# An antibody Fv against 2-iminobutanoate/2-iminopropanoate deaminase

A lysine near the end of a helix marked this site on 2-iminobutanoate/2-iminopropanoate deaminase, offering a binder both a positive charge and accessible backbone. A short strand and several loops completed the surface. Every structure here was computed, and every outcome reflects a prediction about the interface rather than a measured affinity.

Target sequence: MSSLIRKVISTAKAPGAIGPYSQAVLVDRTLYISGQIGMNPSSGQLVPGGVTEEANQALKNMGEILKAAGCDFTNVVKTTVLLADINDFNTVNEIYKQYFKSSFPARAAYQVAALPKGGRVEIEAVAVQGPLTTA

Starting Fv: VH: EVQLVQSGAEVKKPGSSVKVSCKASGYESVSEDLSWVRQAPGQGLEWMGEINTLNGKTYYAQKFQGRVTITADESTSTAYMELSSLRSEDTAVYYCARYYADYGTLSLYWGQGTLVTVSS VL: NFMLTQPHSVSESPGKTVTISCTRSSGNIGNDPVQWYQQRPGSAPTTVIYRSNKRPSGVPDRFSGSIDSSSNSASLTISGLKTEDEADYYCQSDDDDNDVWVFGGGTKLTVL

Folding the sequences together gives this model.
């Protein structure tokens, strides 16, 4: 009976995990990426500019984590978009589609009571290491 | 215990190539990127390039583009840096470096270094 | 595509505090995390600061890192200097847009 290998994936180019979680965990070929908010990885603070700039930084952080795991945005198969205000959904979508251009992931999006550091958006993802072929 | 163990010192002639190995052992890496950095005698650190060992993607400093090739062999946990068309100014200590998790922190670990001497 | 500039050398007495600067030539230093490495003679470098102000396990809390946006610089501060701190120190940042590393030129710290 073979066991699966569990790897912690982390990069210095995304905000560090300072609690009981990992930036990402890789099991087999599946990468589970922790929820990303618009945090500057150097300062540890939310970027200024509201939900637009926070969404862009959150996806930049996700991109660094993907890269560390040998992936890019085309490897993402599932996202969950958490919003402080559901009325920001269309604004977040405009940023989102700058990163997800084809082979769109399955997605859930919904409003939550609060996000860490008073953030306006948090995005988590599941990716699968390539090569992937589209049927 | 995290270790990056590099191949031994080499003496090479100008115009030849050198291939330095870097074998990882110990705790699992938290990043699959591995970088090569060199240091000429009495000089500072100079980044040469990196490889993601999961997908083989490489990035090279412009100065070394066309002369350096970085590869990895997952089955042996070993990365390689090959530098071609060697010149005397390529005499340096060559280091590999990789990030490892360390009790909830992240640290860049360095190999012991490999001296490459290029002389006629 | 930017440079990181460090003073060539600094010196200070045991027990005192020293600050080593790392100034970025273009772009905003606060956008890319800064690392600091210590290298003693004849040895490989070791990490003393990552993500601009974090210490790896085992690095004493007398080592600290900071960013100053107004001067576009990072700083390594070592308080309570010990003779064992005598080493070369390098700052490093990633050029996120070009996926390359940039090192500062290095600073020799002498503890008198």
């Amino acid at each position: 009976m073979s066991s699966l290998i569990r790897k912690v994936i982390s990069t210095a180019k995304a905000p560090g995990a300072i609690g009981p979680y990992s930036q990402a965990v890789l099991v087999d070929r599946t990468l589970y990426i922790s929820g990303q908010i618009g945090m500057n990885p150097s300062s540890g603070q939310l970027v200024p500019g509201g939900v637009t700039e926070e969404a862009n930084q959150a996806l930049k952080n996700m991109g660094e984590i993907l890269k560390a795991a040998g992936c890019d945005f085309t490897n993402v198969v599932k996202t969950t978009v958490l919003l402080a205000d559901i009325n920001d959904f269309n604004t977040v979508n405009e940023i989102y589609k700058q990163y997800f251009k084809s082979s769109f992931p399955a997605r859930a999006a919904y409003q939550v009571a609060a996000l860490p550091k008073g953030g306006r958006v948090e995005i988590e993802a599941v990716a699968v290491q390539g090569p992937l072929t589209t049927a | 215990e995290v270790q990056l163990v590099q191949s031994g010192a080499e003496v090479k002639k100008p115009g030849s190539s050198v291939k330095v190995s870097c074998k990882a052992s110990g705790y699992e890496s938290v990043s699959e990127d591995l970088s090569w950095v060199r240091q000429a005698p009495g000089q500072g650190l100079e980044w040469m390039g990196e490889i993601n060992t999961l997908n083989g993607k490489t990035y090279y400093a412009q100065k070394f583009q066309g002369r350096v090739t970085i590869t990895a062999d997952e089955s042996t946990s070993t990365a390689y840096m090959e530098l071609s068309s060697l010149r005397s100014e390529d005499t340096a200590v060559y280091y590999c470096a990789r990030y490892y998790a360390d009790y909830g922190t992240l640290s860049l670990y360095w190999g012991q270094g490999t001296l490459v001497t290029v002389s006629s | 595509n930017f440079m990181l500039t460090q003073p060539h050398s600094v010196s200070e007495s045991p027990g005192k505090t020293v600050t080593i600067s790392c100034t970025r030539s273009s772009g905003n230093i606060g956008n890319d995390p800064v690392q600091w490495y210590q290298q003693r003679p004849g040895s490989a470098p070791t990490t003393v600061i990552y993500r601009s102000n974090k210490r790896p396990s085992g690095v004493p809390d007398r080592f600290s890192g900071s960013i100053d946006s107004s001067s576009n610089s990072a700083s390594l501060t070592i308080s309570g200097l010990k003779t064992e701190d005598e080493a070369d120190y390098y700052c490093q940042s990633d050029d996120d847009d070009n996926d390359v590393w940039v090192f500062g030129g290095g600073t020799k710290l002498t503890v008198l």

Numbering is sequential along each chain and follows no antibody scheme. Binder residues are labelled VH or VL, and all others belong to the target.

In the starting model, that lysine, Lys67, formed salt bridges with VH Glu50 and VL Asp99. CDR-H1 lay along Lys7 to Ser10, while CDR-H3 and the VL loops surrounded Thr11 to Gly16. VL also reached the loop from Asn40 to Ser42. This design was the first running best.

## The Ala12 and Ser42 loops and their surroundings

Trial 1 combined VH p.Tyr99Phe, VL p.Asp32Glu and VL p.Arg51Pro, and underperformed the running best in silico by a wide margin. VL Arg51 had hydrogen-bonded to the backbone of Thr11 and Ala14 and rested against Ala12, Pro15 and Gly16. Proline, which cannot donate hydrogen bonds, only grazed Ala12 and Pro41. VH Phe99 lost the contact with Ala12, VH Val30 lost its backbone bond to Ser10, and VL residue 32 stayed peripheral. Removing the arginine was a plausible cause, though not an isolated one.

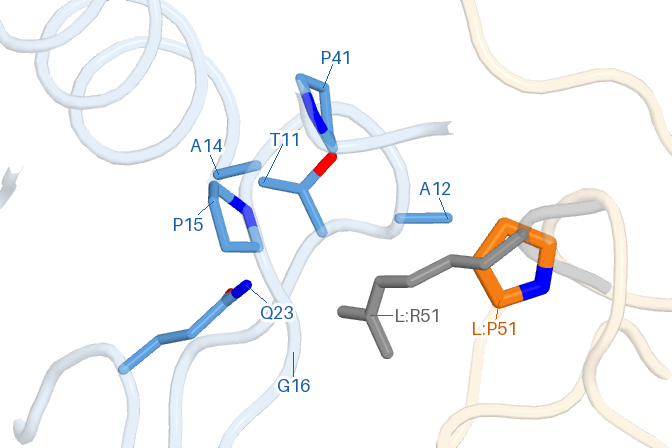
VL p.Arg51Pro beside target Thr11, Ala12 and Ala14 to Gly16, with the old side chain gray, the new one orange and target residues blue. Dashes in these pictures mark polar contacts in a single prediction; the discussion ignores those that don't recur across predictions.

Trial 2, with VH p.Glu28Tyr, VH p.Asp33Leu and VL p.Ser52Leu, greatly underperformed in silico. The original VH residues had only brushed Lys7 and Ala68, whereas VL Ser52 had hydrogen-bonded to Ser42, which a leucine side chain cannot do. The variant could not be placed reliably, so its contacts were unknown.

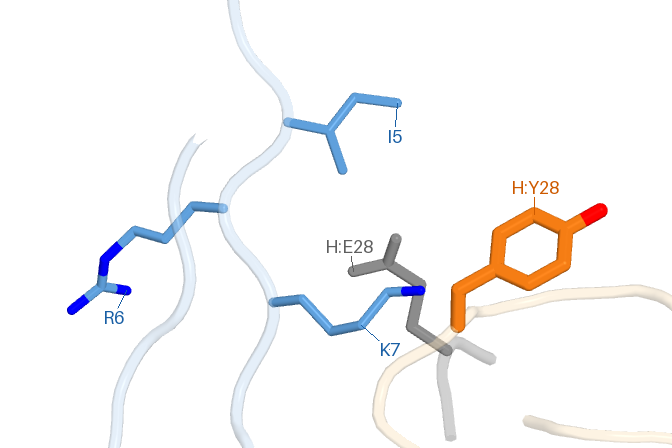
VH p.Glu28Tyr near target Ile5, Arg6 and Lys7.

## The helix face and CDR-H3

In trial 3, VH p.Asn55Ser, VL p.Gln35Ile and VL p.Asp96Glu underperformed in silico. The longer VL Glu96 gained a salt bridge to Lys60 but remained near the like-charged Glu64. The shorter VH Ser55 gave up the hydrogen bond to the Gly70 backbone, and VL Ile35 lost a faint contact with Ala12. VH Val30 also lost its bond to Ser10, and VL Arg51 its packing against Ala12. The new ion pair apparently could not offset these losses.

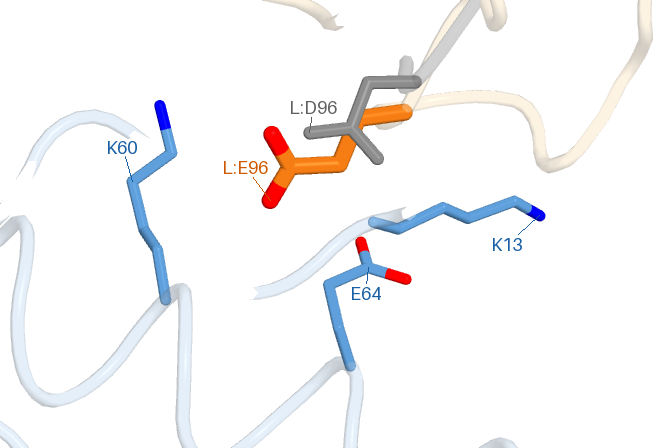
VL p.Asp96Glu with target Lys13, Lys60 and Glu64.

Trial 4 made the single edit VH p.Gly104Arg and underperformed heavily in silico. The glycine had no persistent target contact, and the variant gave no dependable complex, so contacts did not explain the result. CDR-H3 may have needed glycine's flexibility or small size.

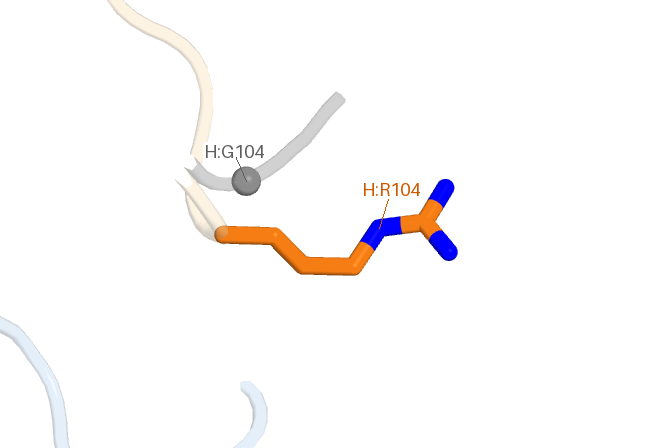
VH p.Gly104Arg, with no target residue close enough to draw.

## The loop from Asn40 to Ser43

VL p.Ser52Arg, alone in trial 5, underperformed sharply in silico. Serine had sat against Ser42 and hydrogen-bonded to it. The arginine variant's placement was uncertain, but a long, charged side chain probably fitted poorly at such close range.

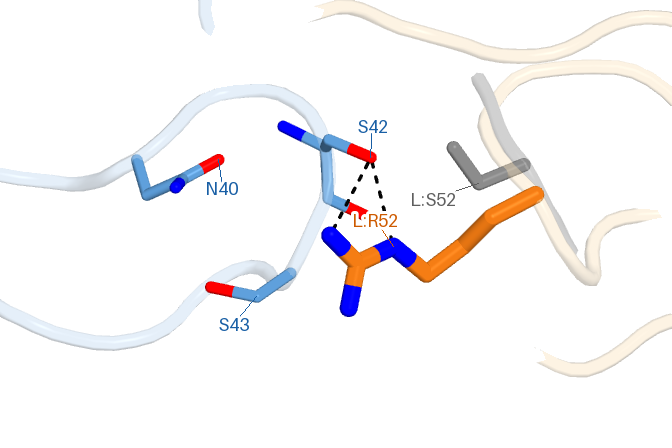
VL p.Ser52Arg beside target Asn40, Ser42 and Ser43.

Trial 6 introduced VL p.Gly30Lys, which underperformed in silico by a large margin. The glycine had bonded to Asn40 through its backbone. Lysine could in principle do the same, yet no credible arrangement emerged, perhaps because its charge disturbed the loop's surroundings.

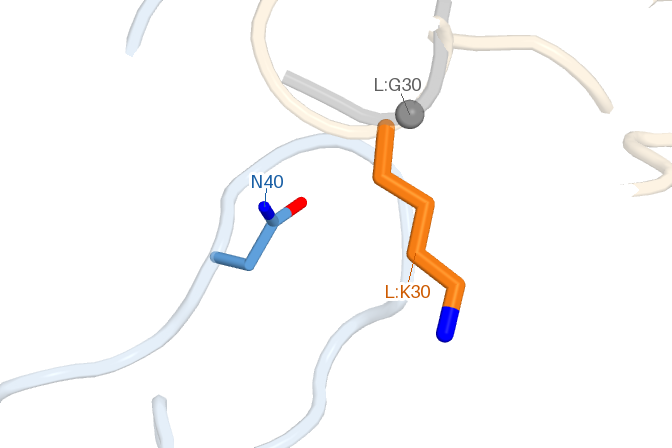
VL p.Gly30Lys next to target Asn40.

## The stretch from Val8 to Ala12 and its neighbours

Trial 7 paired VH p.Val30Gly with VL p.Gly30Phe and strongly underperformed in silico. VH Val30 had packed against Val8 and Ser10. Glycine surrendered that packing and bonded to the Val8 backbone, while VH Ser31 took over the backbone bond to Ser10. VL Phe30 leaned on Ser43, and its backbone bond moved from Asn40 to Ser42. Either rearrangement could have been costly.

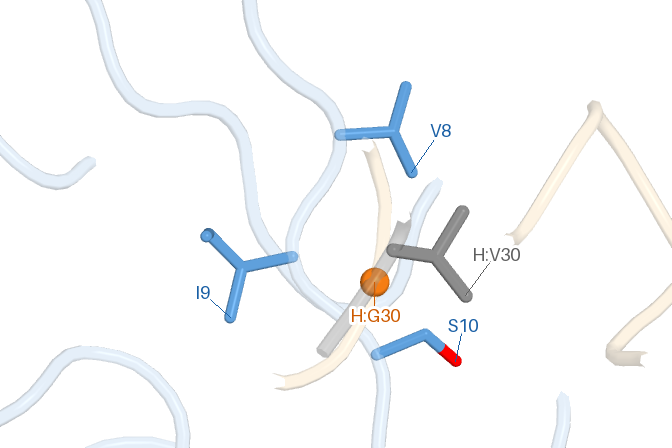
VH p.Val30Gly along target Val8, Ile9 and Ser10.

With VH p.Tyr99Ala, trial 8 underperformed severely in silico. The tyrosine had rested on Ala12, and without it the complex was poorly defined. Alanine probably left a gap and offered no polar group in exchange.

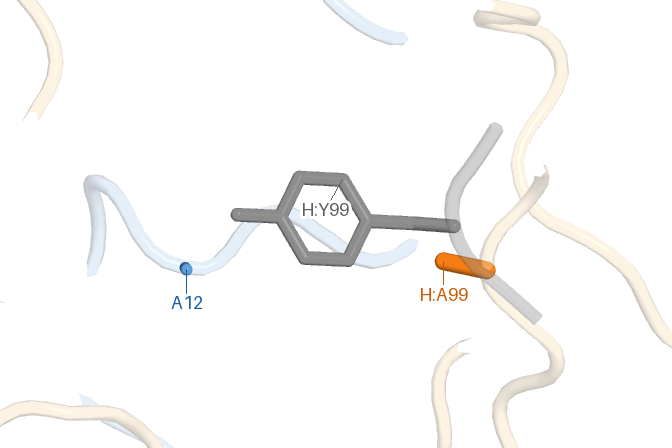
VH p.Tyr99Ala near target Ala12.

Trial 9 joined VH p.Tyr59Asp to VL p.Ser52Asn, and the pair greatly underperformed in silico. VH Tyr59 had only skimmed Lys67, so disturbing the bond between VL Ser52 and Ser42 seemed the likelier cause. There was no trustworthy model to confirm this.

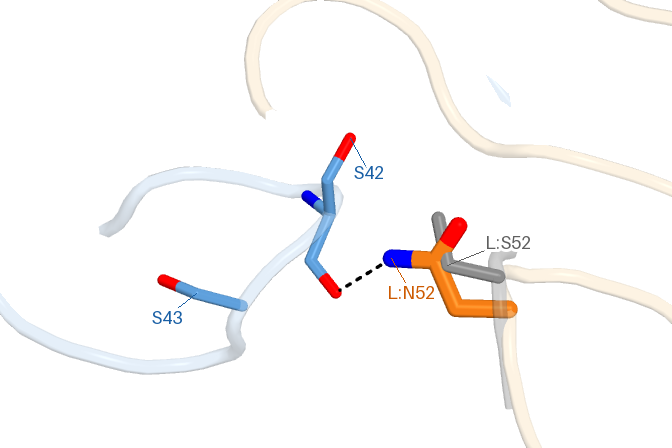
VL p.Ser52Asn beside target Ser42 and Ser43.

In trial 10, VH p.Ser31Thr, VH p.Asp33Asn and VH p.Tyr59Asp underperformed in silico. VH Thr31, larger by a methyl group, packed against Ser10, but VH Val30 lost its backbone bond to that residue. VH Asn33 remained at the fringe of Ala68, and VH Asp59 made no lasting contact. Trading backbone pairing for a little packing may have been unfavourable.

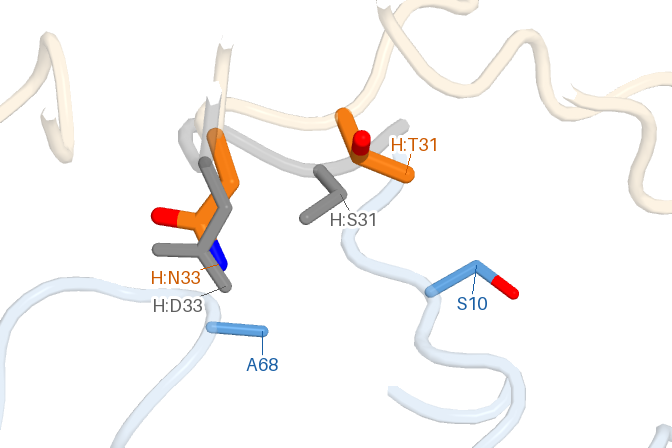
VH p.Ser31Thr and VH p.Asp33Asn with target Ser10 and Ala68.

Trial 11 brought VH p.Leu106His and VL p.Asn53Leu, and underperformed heavily in silico. VH Leu106 had covered Thr11 and Ala12, while VL Asn53 had hardly met Ser42. The variant found no reliable placement. A polar histidine may have suited the target's methyl groups less well than leucine.

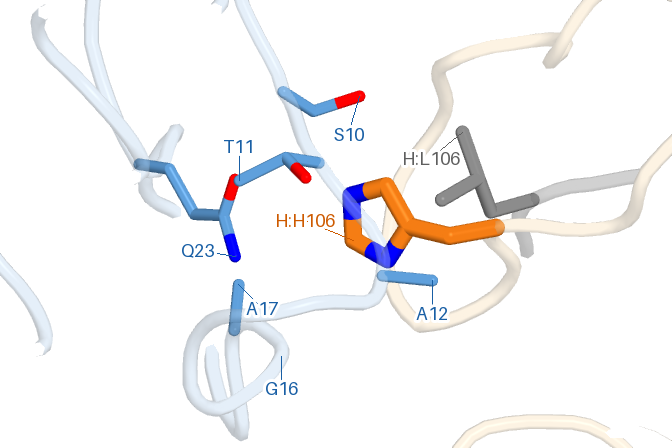
VH p.Leu106His among target Ser10, Thr11, Ala12 and Gln23.

Trial 12 combined VH p.Val30Gly with VH p.Tyr99Glu and outperformed the running best in silico. VH Gly30 now paired with the backbone of both Val8 and Ser10. Where tyrosine had simply rested on Ala12, VH Glu99 packed against Thr11 and hydrogen-bonded to it and to the Ala12 backbone. Nearby, VH Ser29 settled against Val8 and VH Glu32 against Ala68, and VH Asp33 gained a salt bridge to Lys67.

Glycine plausibly let CDR-H1 lie closer to the target. The same edit had appeared in trial 7, however, so its partner evidently mattered, and neither edit could take sole credit. Both were carried forward.

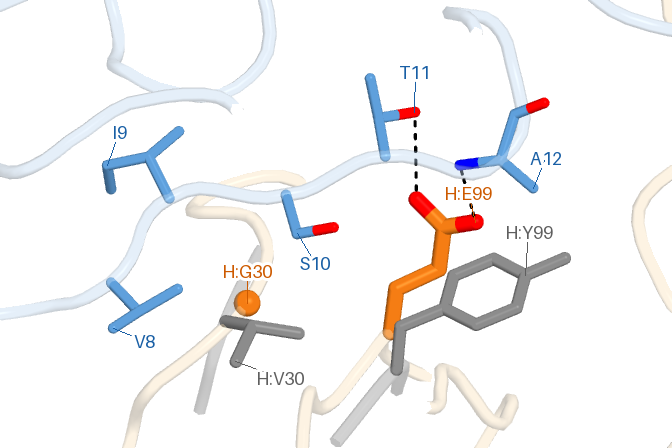
VH p.Val30Gly and VH p.Tyr99Glu along target Val8 to Ala12.

Adding VH p.Ser31Asn in trial 13 gave a design that outperformed the new running best in silico. Serine had only brushed Ser10 and Ala68. Asparagine paired with Ser10 backbone to backbone, hydrogen-bonded to Thr11 and packed against Ala68. In exchange, VH Glu99 lost its bond to Thr11, VH Glu32 its packing on Ala69, and VH Leu54 its packing on Gln129. Bridging loop and helix was apparently worth more, and the edit was kept.

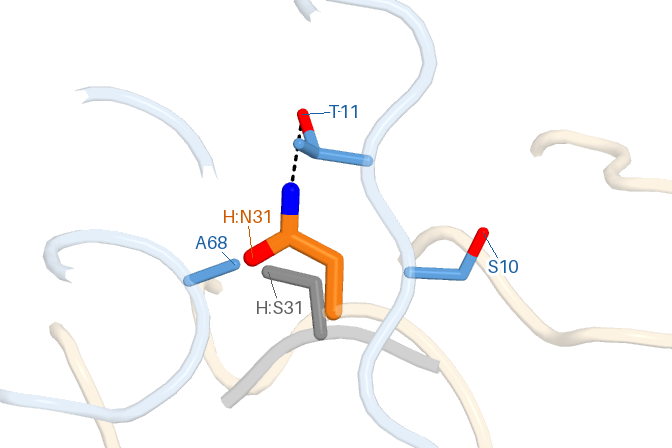
VH p.Ser31Asn with target Ser10, Thr11 and Ala68.

## The helix end and the flanking loops

Trial 14, comprising VH p.Ser29Gly, VH p.Asp33Asn and VH p.Asn52Leu, underperformed in silico by a wide margin. The edits removed a hydroxyl bonded to the Val8 backbone, a charge paired with Lys67 and an amide bonded to the Lys67 backbone. No dependable complex resulted, and the losses could not be weighed separately.

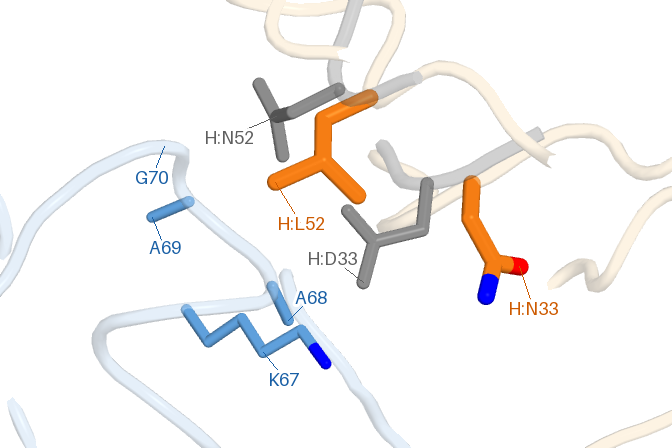
VH p.Asn52Leu and VH p.Asp33Asn beside target Lys67 to Gly70.

In trial 15, VH p.Ser29Trp, VH p.Glu32Phe and VL p.Arg51Tyr underperformed severely in silico. Aromatic rings replaced polar side chains that had engaged the Val8 backbone, the Lys7 charge and the backbone of Thr11 and Ala14. The new contacts were uncertain, but added bulk and lost polar bonds were both plausible causes.

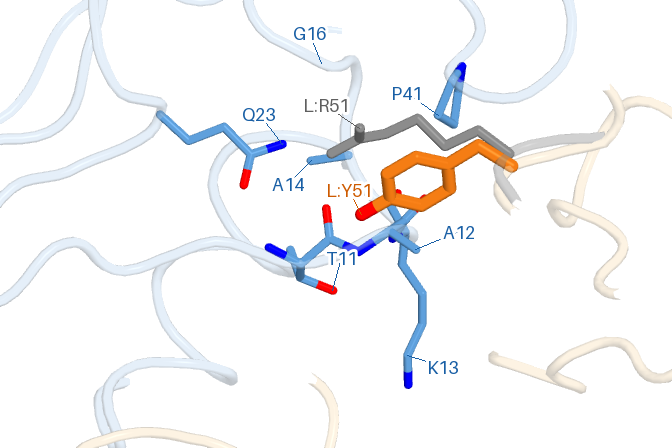
VL p.Arg51Tyr, laid onto the earlier design's pose, near target Thr11 to Ala14 and Gly16.

Trial 16 made VH p.Glu32Asn, VH p.Leu54Tyr and VL p.Gly30Leu, which together outperformed the running best in silico. VH Asn32 gave up the Lys7 salt bridge and the packing on Ala68, but kept its backbone pairing with Ala68 and added a side-chain bond to that backbone. VH Leu54 had rested on Ala69, whereas the longer tyrosine lay against Gln129 and hydrogen-bonded to the Gly130 backbone. VL Leu30 preserved the backbone bond to Asn40. The new hydrogen bonds may have driven the gain, although no edit was tested alone. All three were carried forward.

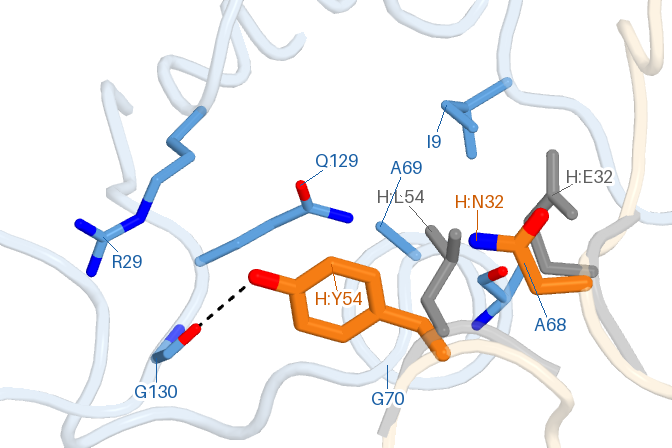
VH p.Glu32Asn and VH p.Leu54Tyr with target Ala68, Ala69, Gln129 and Gly130.

VL p.Leu30Asp, in trial 17, underperformed in silico. The backbone bond to Asn40 persisted, so contacts did not explain the drop. Together with the earlier lysine, this suggested that the position tolerated glycine or leucine better than a charge of either sign.

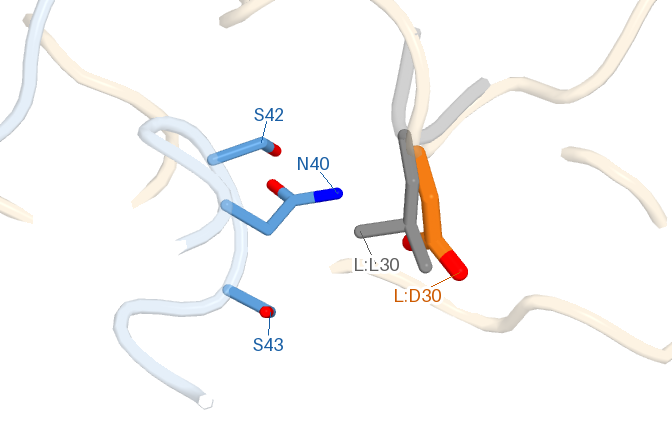
VL p.Leu30Asp near target Asn40, Ser42 and Ser43.

## The whole interface

The overall best was the design from trial 16: VH: EVQLVQSGAEVKKPGSSVKVSCKASGYESGNNDLSWVRQAPGQGLEWMGEINTYNGKTYYAQKFQGRVTITADESTSTAYMELSSLRSEDTAVYYCAREYADYGTLSLYWGQGTLVTVSS VL: NFMLTQPHSVSESPGKTVTISCTRSSGNILNDPVQWYQQRPGSAPTTVIYRSNKRPSGVPDRFSGSIDSSSNSASLTISGLKTEDEADYYCQSDDDDNDVWVFGGGTKLTVL

It carried VH p.Val30Gly, VH p.Ser31Asn, VH p.Glu32Asn, VH p.Leu54Tyr, VH p.Tyr99Glu and VL p.Gly30Leu. It far outperformed the start in silico, with a confidently predicted interface. Some earlier contacts did not persist: VH Asn31 retained only its packing on Ala68, and neither VH Glu99 nor VL Asp99 showed a steady contact.

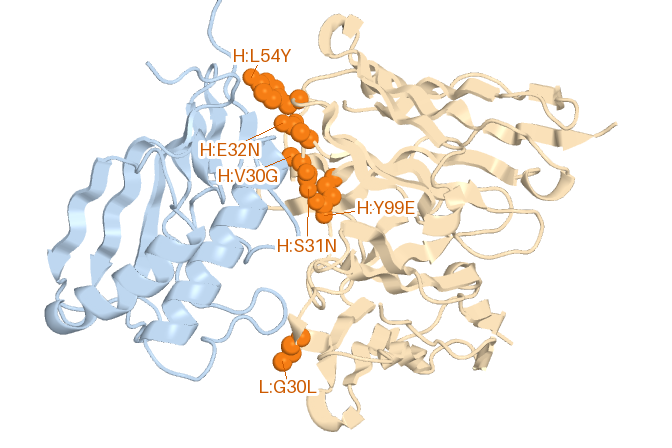
The final complex, with the target pale blue, the binder pale orange and side chains that differ from the start as orange spheres.

The predictions favored a binder that hydrogen-bonded to the target's exposed backbone. That meant small residues, VH Ser29 and VH Gly30, along Val8 and Ser10, asparagines at VH 31, 32, 52 and 55 around the helix end, and VH Tyr54 reaching Gly130. VL Arg51 supplied long-reaching donors for Thr11 and Ala14. Acidic VH Asp33 and VH Glu50 met Lys67, and VL Asp94 met Lys13, while VH Leu106 and VL Pro33 provided nonpolar packing.

They also favored a small serine at VL 52, glycine at VH 104 and, alongside VH Gly30, glutamate at VH 99. They disfavored charge at VL 30, alanine at VH 99 and arginine at VL 52 or VH 104. Less certainly, because those edits came in groups, they argued against replacing VL Arg51, VH Leu106 or the short polar side chains already bonded to target backbone.